We began with a 64-residue minibinder directed at a beta-lactamase-inhibitor-like, PepSY-like domain-containing protein from Puia.

The target: MKKLLGTLLAGLFCLAGVSTRAQVSGNTSILNVHAIGADAAAVRASRDFWSRVGEQKGEQWYKLQVGYQAEYTDGPVKGVYLYDKKGNWIYSILTYGEDRLPQEVRQLVRSTYYDFSINWVKEVSDAQNLVYVVHMESDKAWKEVAVQDGEMRVLHAFVK

The starting binder: MEKKYDLKELLEFLKELLKQALEIIKNSKGEDDEDVEEMMYDAMIILEAFKFMVENREKRKKKK

Backbone model:
């Protein structure tokens, strides 16, 4: 599907919290973490999310077998935060454009692949690590590269 | 304070997410194919990112 290449978003099940996905999977459900009687672990996850993000984003929460997932859209930025069954943060994925890519990462990528345009970035984080996955395209090809601590590796490449 | 997960633990979480995607495929009548493709792509990207993190970490240890 052509959408996969140009507009891939971080929301694994639904970008805006649409209930249709919850109806498809018996092990996935939409949560209201503000409801009376909400799961204590889900509440802990939501508090951690807010402290990391600094504000409420209108995020949608999902109950999964692995734990809890928050998804949000803030303008051109998409965020996915995954928590375990106890409410501990596991990892997050932010998806955004070139304009939010840190300058040092942007310069490394552009100086190496100067004939490519950056389409989107996935910022993958956990407690110990931060990796930028950069999707870029030229007239003849596309590439996905991973960047961490000044090191870069081509993950995927396709000649059109 | 902040719980730390090693690569094996992170891969187990990713495996559970992919298992859920498979359940969606099994229960789908074709309506969720685009969503499933997106999930699989995201999972692949995350897996490659974690693999890169491990390999980069090992590279630095060898330079010591």
């Amino acid at each position: 599907m052509k959408k996969l290449l140009g507009t891939l978003l971080a929301g694994l099940f639904c970008l805006a919290g649409v209930s249709t996905r919850a109806q498809v999977s018996g092990n996935t459900s939409i949560l209201n973490v503000h409801a009376i009687g909400a799961d204590a672990a889900a509440v802990r996850a939501s508090r951690d999310f807010w402290s990391r993000v600094g504000e409420q984003k209108g995020e949608q929460w999902y109950k999964l077998q692995v734990g809890y997932q928050a998804e949000y859209t803030d303008g051109p930025v998409k965020g996915v935060y995954l928590y375990d069954k106890k409410g501990n943060w596991i990892y997050s994925i932010l998806t955004y454009g070139e304009d939010r890519l840190p300058q040092e990462v942007r310069q490394l990528v552009r100086s190496t692949y100067y004939d490519f345009s950056i389409n989107w970035v996935k910022e993958v984080s956990d407690a110990q690590n931060l990796v930028y996955v950069v999707h870029m395209e030229s007239d003849k090809a596309w590439k996905e590269v991973a960047v961490q601590d000044g090191e870069m590796r081509v993950l995927h490449a396709f000649v059109k | 304070m902040e719980k730390k997960y090693d690569l094996k633990e992170l891969l187990e979480f990713l495996k559970e997410l992919l298992k859920q995607a498979l359940e969606i495929i099994k229960n789908s009548k074709g309506e969720d194919d685009e969503d499933v493709e997106e999930m699989m792509y995201d999972a692949m990207i995350i897996l490659e990112a974690f693999k890169f993190m491990v390999e980069n970490r090992e590279k630095r240890k060898k330079k010591k």

Every structure and binding outcome here was predicted in silico, and none was measured.

The binder had an N-terminal loop and two helices. The loop lay against the target's D84, I90 and Q128, and the first helix rested on the target's L12, F13, L64 and V66. The second helix ran across the target's strands, covering V124, V131 and V133, with salt bridges along the way. This was our first template, the running best on which each mutation was made and against which it was judged.

## Round 1: position 5

We opened with Y to W at position 5, in the binder's loop. The tyrosine hydrogen-bonded to the target's D84, leaned on I90 and made a backbone hydrogen bond to Q128. Predicted affinity fell. The variant could not be placed confidently, perhaps because the larger ring could not reproduce tyrosine's fit and hydroxyl bond.

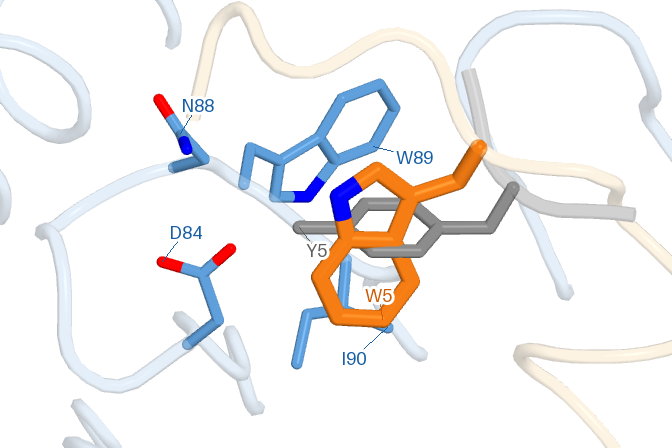
Y to W at position 5, overlaid on the template's pose, with the old side chain gray, the new one orange and target residues, including D84 and I90, blue. The close-ups each come from a single predicted structure, whose polar contacts are dashed; some don't hold up in repeat predictions, and the text doesn't count them.

## Round 2: position 48

Next came E to M at position 48, where the second helix met the target's L155 and H156. Predicted affinity held level, and we kept the template. Methionine retained only L155, and the pose shifted, bringing the binder's K51 near the target's similarly charged R153. The acid seemed dispensable.

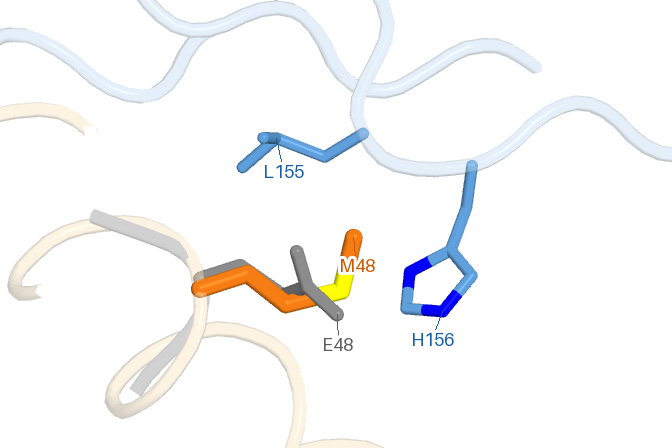
E to M at position 48, beside the target's L155 and H156.

## Round 3: position 20

In the first helix, Q to L at position 20 replaced a side chain touching the target's F13 and L64. The variant underperformed in silico. No reliable pose emerged, so we could only guess that this spot preferred a polar amide.

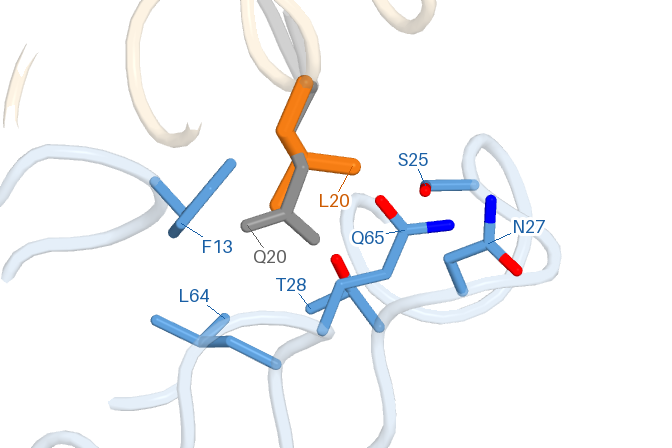
Q to L at position 20, overlaid on the template's pose near the target's F13, L64 and Q65.

## Round 4: position 53

M to S at position 53 shortened a second-helix residue resting against the target's N129 and V131. Predicted affinity rose sharply, and this became the template. Serine hydrogen-bonded to the target's N129 and Q148. The binder also shifted, its L14 reaching the target's Y91 and its Y41 reaching the target's W120 and K122. A small hydroxyl probably suited the two amides while letting the helix settle.

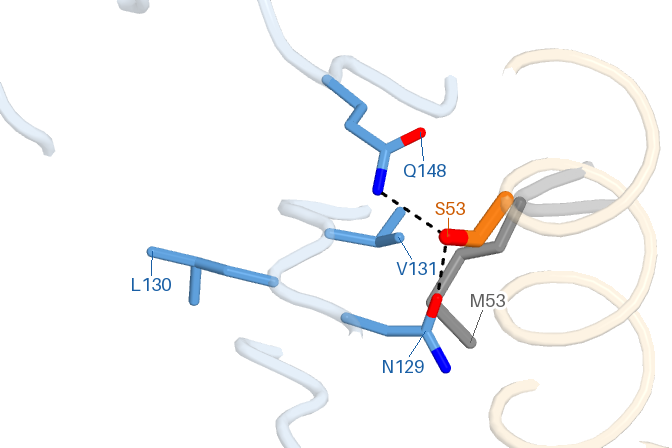
M to S at position 53, with the target's N129, V131 and Q148.

## Round 5: position 41

Y to M at position 41 removed a second-helix ring that hydrogen-bonded to the target's W120 and E144 and touched L5 and K122. The prediction barely moved, so the template stayed. Methionine found no lasting partner, suggesting that tyrosine's contacts added little overall, or that adjustments elsewhere compensated.

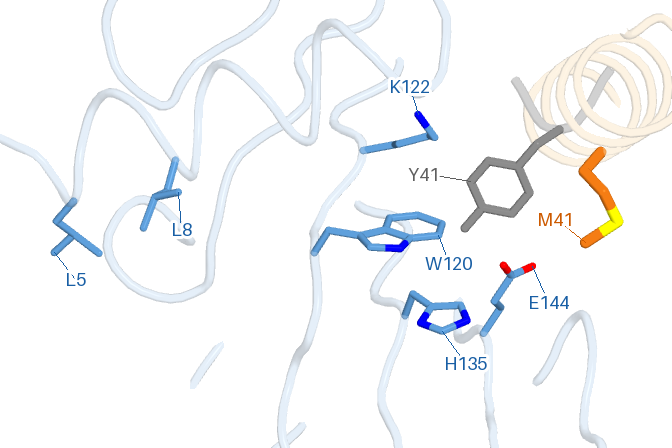
Y to M at position 41, with the target's W120, K122 and E144.

## Round 6: position 52

Farther along that helix came F to W at position 52. Phenylalanine lay across the target's V131, A146, V147, Q148, E151 and R153. The variant outperformed the template in silico and replaced it, carrying S53 along. Tryptophan kept those neighbors and added M152, while the binder's L10 gained contact with the target's Y91. The broader ring likely covered the strand surface more fully.

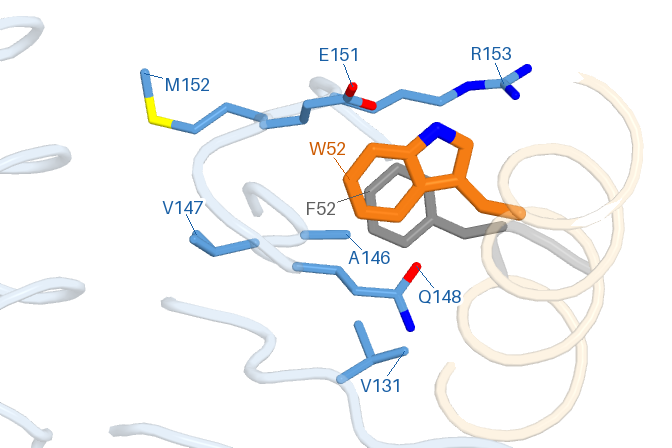
F to W at position 52, with the target's V131, A146, Q148, M152 and R153.

## Round 7: position 50

F to Y at position 50 added a hydroxyl to a second-helix ring nestled among the target's Y91, V124, S125, D126 and N129. Predicted affinity fell steeply. Tyrosine hydrogen-bonded to D126 but lost V124, S125 and N129 as the pose shifted. The new bond apparently could not repay the lost packing.

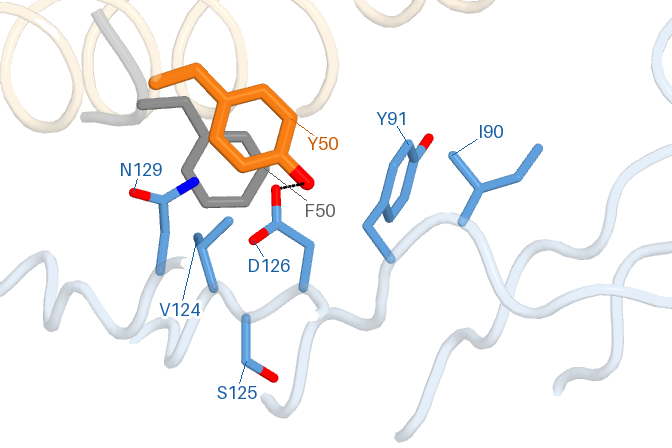
F to Y at position 50, among the target's Y91, V124 and D126.

## Round 8: position 5

Back in the loop, Y to F at position 5 removed the hydroxyl that bonded to the target's D84, keeping the ring that touched I90. This variant underperformed badly in silico and had no dependable pose. Taken with the tryptophan result, that suggested an aromatic ring alone was insufficient and the hydroxyl mattered.

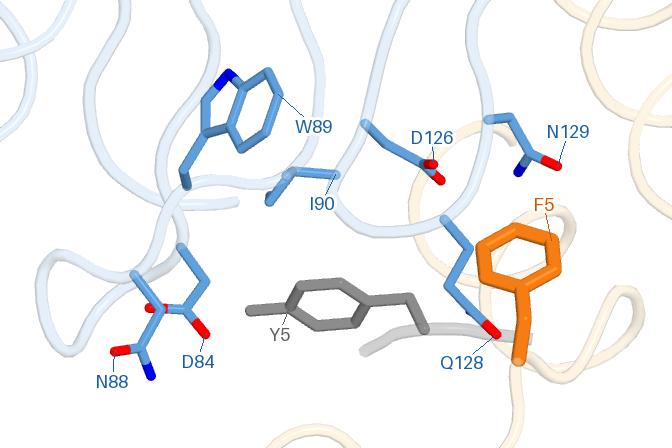
Y to F at position 5, overlaid on the template's pose near the target's D84, I90 and Q128.

## Round 9: position 56

N to Q at position 56 lengthened a second-helix amide that hydrogen-bonded to the target's Q148. The result was roughly a tie in silico, and asparagine stayed. Glutamine bonded to the target's E151 instead, plausibly an even trade.

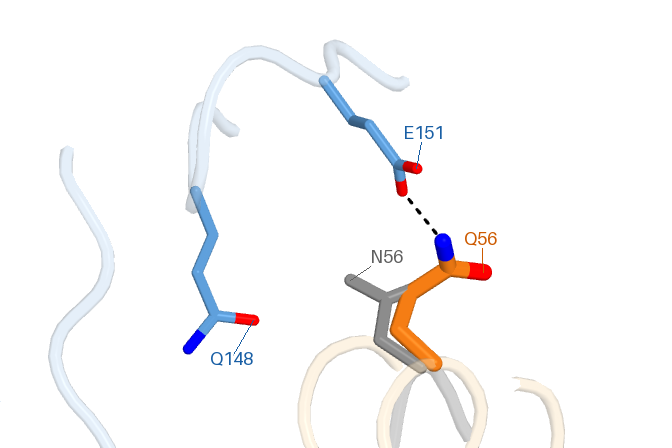
N to Q at position 56, with the target's Q148 and E151.

## Round 10: position 53

With S to L at position 53, we replaced the serine that bonded to the target's N129 and Q148. There was a large fall in predicted affinity. Leucine touched both residues and V131, but formed neither hydrogen bond, and the pose moved. Like the original methionine, it was probably too bulky and nonpolar here.

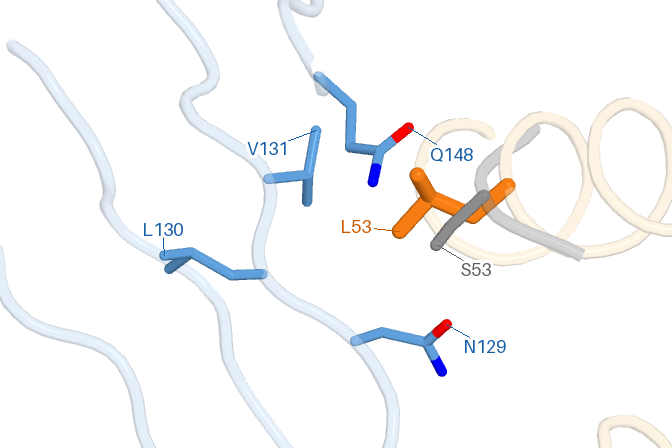
S to L at position 53, with the target's N129, V131 and Q148.

## Round 11: position 27

N to Q at position 27 altered a first-helix residue with no consistent target contact. The variant underperformed in silico. Glutamine only grazed the target's Q23, and distant contacts rearranged, with the binder's L10 leaving the target's Y91. Nothing local clearly explained the loss.

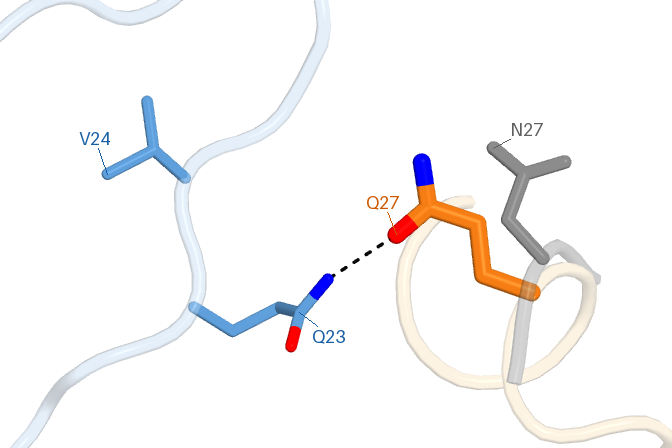
N to Q at position 27, near the target's Q23 and V24.

## Round 12: position 55

On the second helix, E to Y at position 55 replaced an acid salt-bridged to the target's R153. Predicted affinity was essentially unchanged, and the template stood. Tyrosine made no stable target contact, though a new bridge from the binder's K59 to the target's E151 may have compensated.

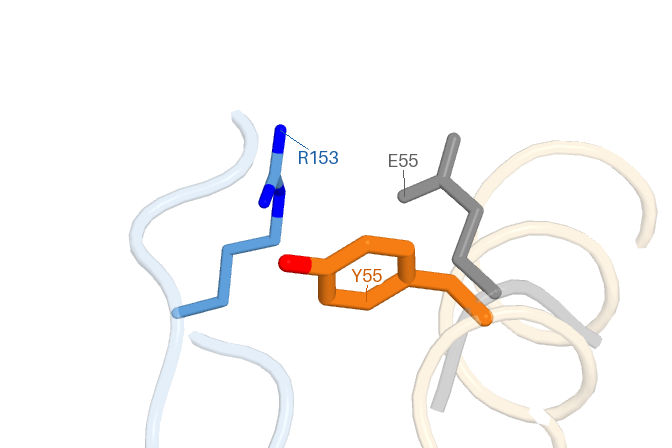
E to Y at position 55, beside the target's R153.

## Round 13: position 53

S to D at position 53 put a carboxylate where serine's hydroxyl linked the target's N129 and Q148. It underperformed by a wide margin in silico. Aspartate kept the N129 bond, lost Q148 and sat close to the target's D126. Repulsion between those acids was the likely cost, so being small and polar did not seem enough.

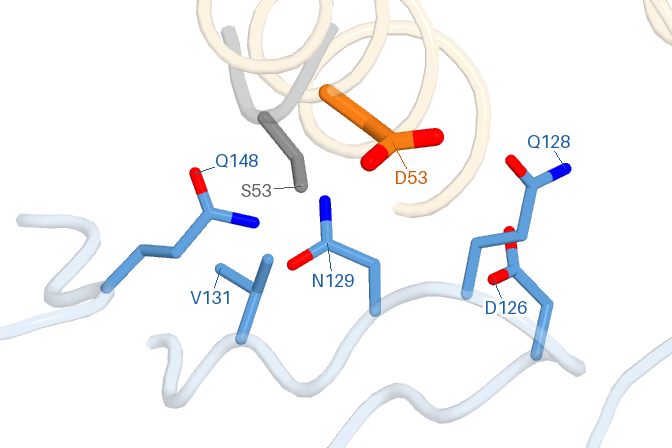
S to D at position 53, with the target's D126, N129 and Q148.

## Round 14: position 42

D to E at position 42 extended a second-helix acid that touched the target's I93 and paired with K122. Predicted affinity fell. The salt bridge survived, but the I93 contact went, as did the bond from the binder's Y41 to the target's W120. With charge unchanged, the extra length probably disturbed the fit.

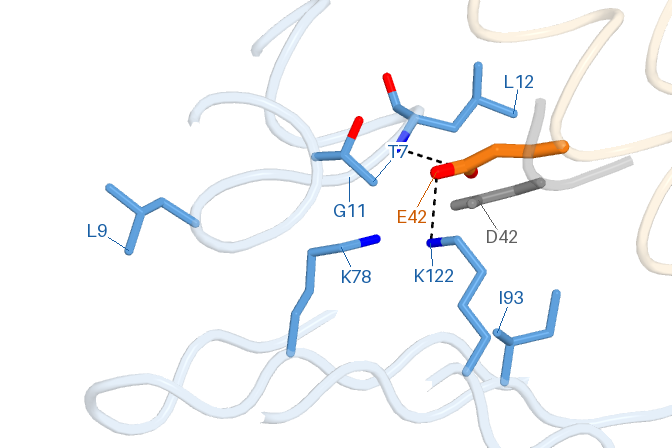
D to E at position 42, with the target's I93 and K122.

## Round 15: position 50

F to H at position 50 revisited the ring lying against the target's Y91, V124, S125, D126 and N129. In silico, the mutant underperformed. Histidine hydrogen-bonded to D126 but gave up the packing. As with tyrosine, a more polar ring seemed a poor exchange for snug hydrophobic contact.

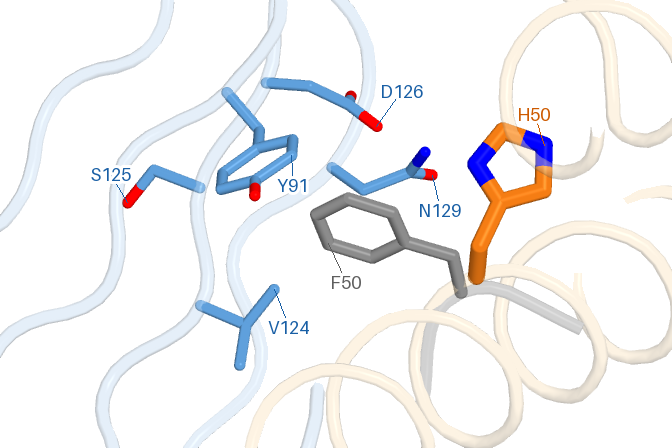
F to H at position 50, among the target's Y91, V124 and D126.

## Round 16: position 60

Near the end of the second helix, R to Q at position 60 neutralized the partner of the target's D149. Predicted affinity stayed about level, and we kept arginine. Glutamine did not hold on to the target, suggesting this peripheral salt bridge contributed little.

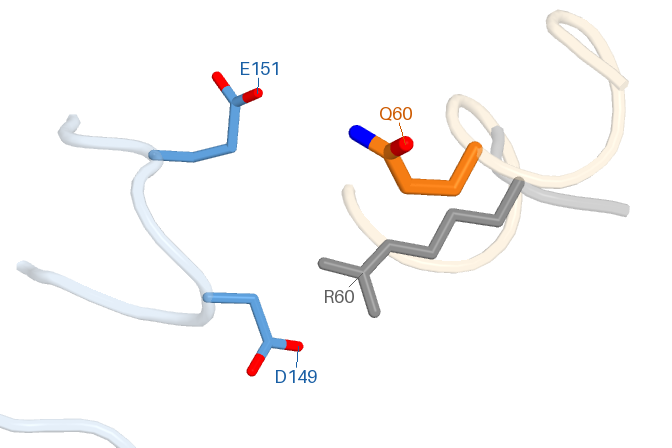
R to Q at position 60, near the target's D149 and E151.

## Round 17: position 23

E to M at position 23 changed a first-helix residue that had no persistent target partner in this template. Predicted affinity fell a long way. Methionine had no such partner either. Elsewhere, the binder's L10 and F13 lost the target's Y91 and D84, respectively, but the contacts left the size of the fall unexplained.

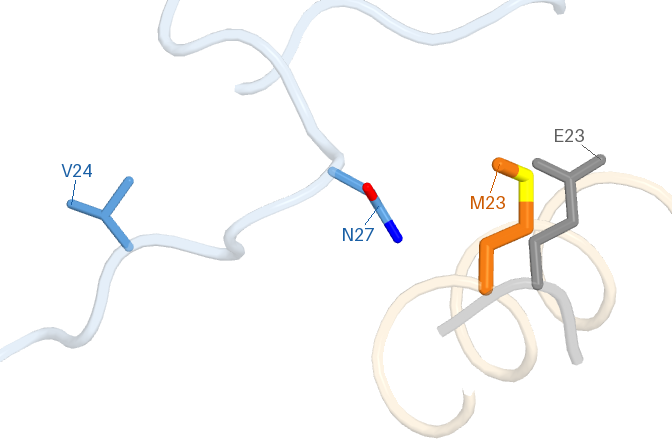
E to M at position 23, with the target's V24 and N27.

## Round 18: position 55

E to L at position 55 again replaced the glutamate paired with the target's R153. The variant roughly matched the template in silico and was not adopted. Leucine made no regular target contact, so, as with tyrosine, the bridge appeared expendable.

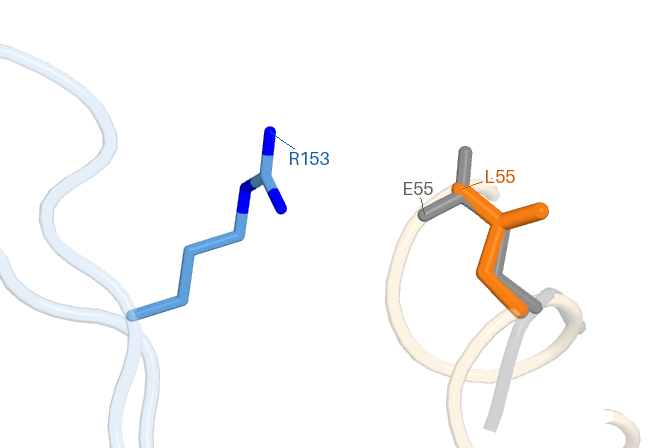
E to L at position 55, beside the target's R153.

## Round 19: position 2

E to T at position 2 changed a loop residue that bridged to the target's R52, sat near the acidic D48 and touched W89 and A127. Predicted affinity hardly changed, leaving the template in place. Threonine kept W89 and A127, and losing both an attraction and a repulsion may have evened out.

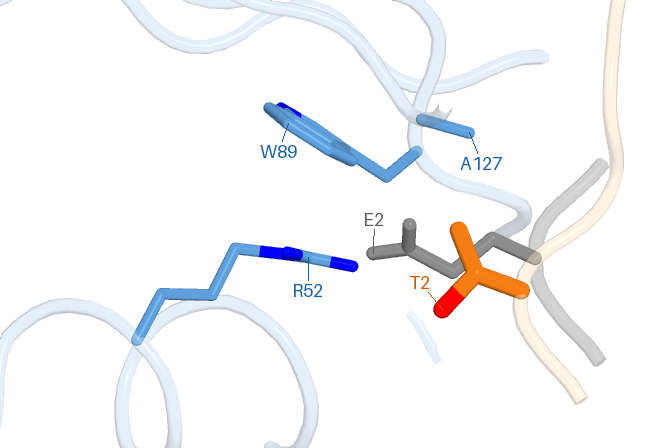
E to T at position 2, with the target's R52, W89 and A127.

## What the predictions favored

The best design came from round 6 and carried M to S at position 53 and F to W at position 52. It far outperformed the starting binder in silico, with a confidently modelled interface.

Its sequence: MEKKYDLKELLEFLKELLKQALEIIKNSKGEDDEDVEEMMYDAMIILEAFKWSVENREKRKKKK

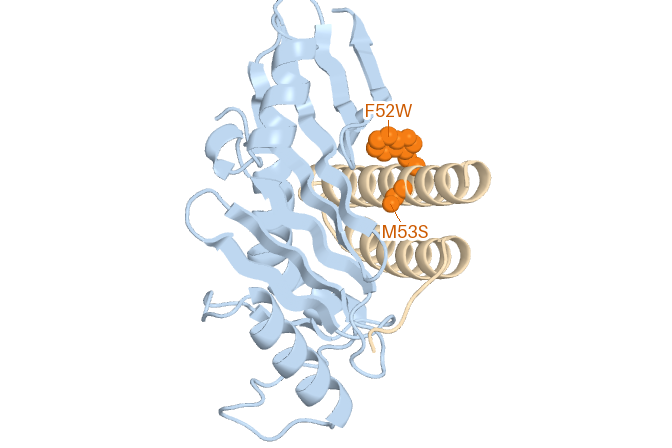
The final complex, with the target pale blue, the binder pale orange and the changed side chains, S53 and W52, as orange spheres.

The predictions favored a closely matched cluster on the binder's second helix. Position 53 did best with a small, neutral hydrogen-bonding side chain, serine, between the target's N129 and Q148. Position 52 preferred a broad aromatic, tryptophan, spread over the strands around the target's V131 and M152. Position 50 called for the nonpolar ring of phenylalanine against the target's Y91 and V124.

Beyond that cluster, they favored tyrosine at binder position 5, offering its hydroxyl to the target's D84, and a short acid at position 42, facing the target's K122. Binder positions 2, 41, 48, 55, 56 and 60 tolerated the single mutations tried, even where a salt bridge or hydrogen bond disappeared.

The predictions argued for keeping the binder's Q20, E23 and N27, although the reasons remained unclear. Above all, they argued against bulk or negative charge at position 53, polar rings at position 50, and giving up the tyrosine hydroxyl at position 5.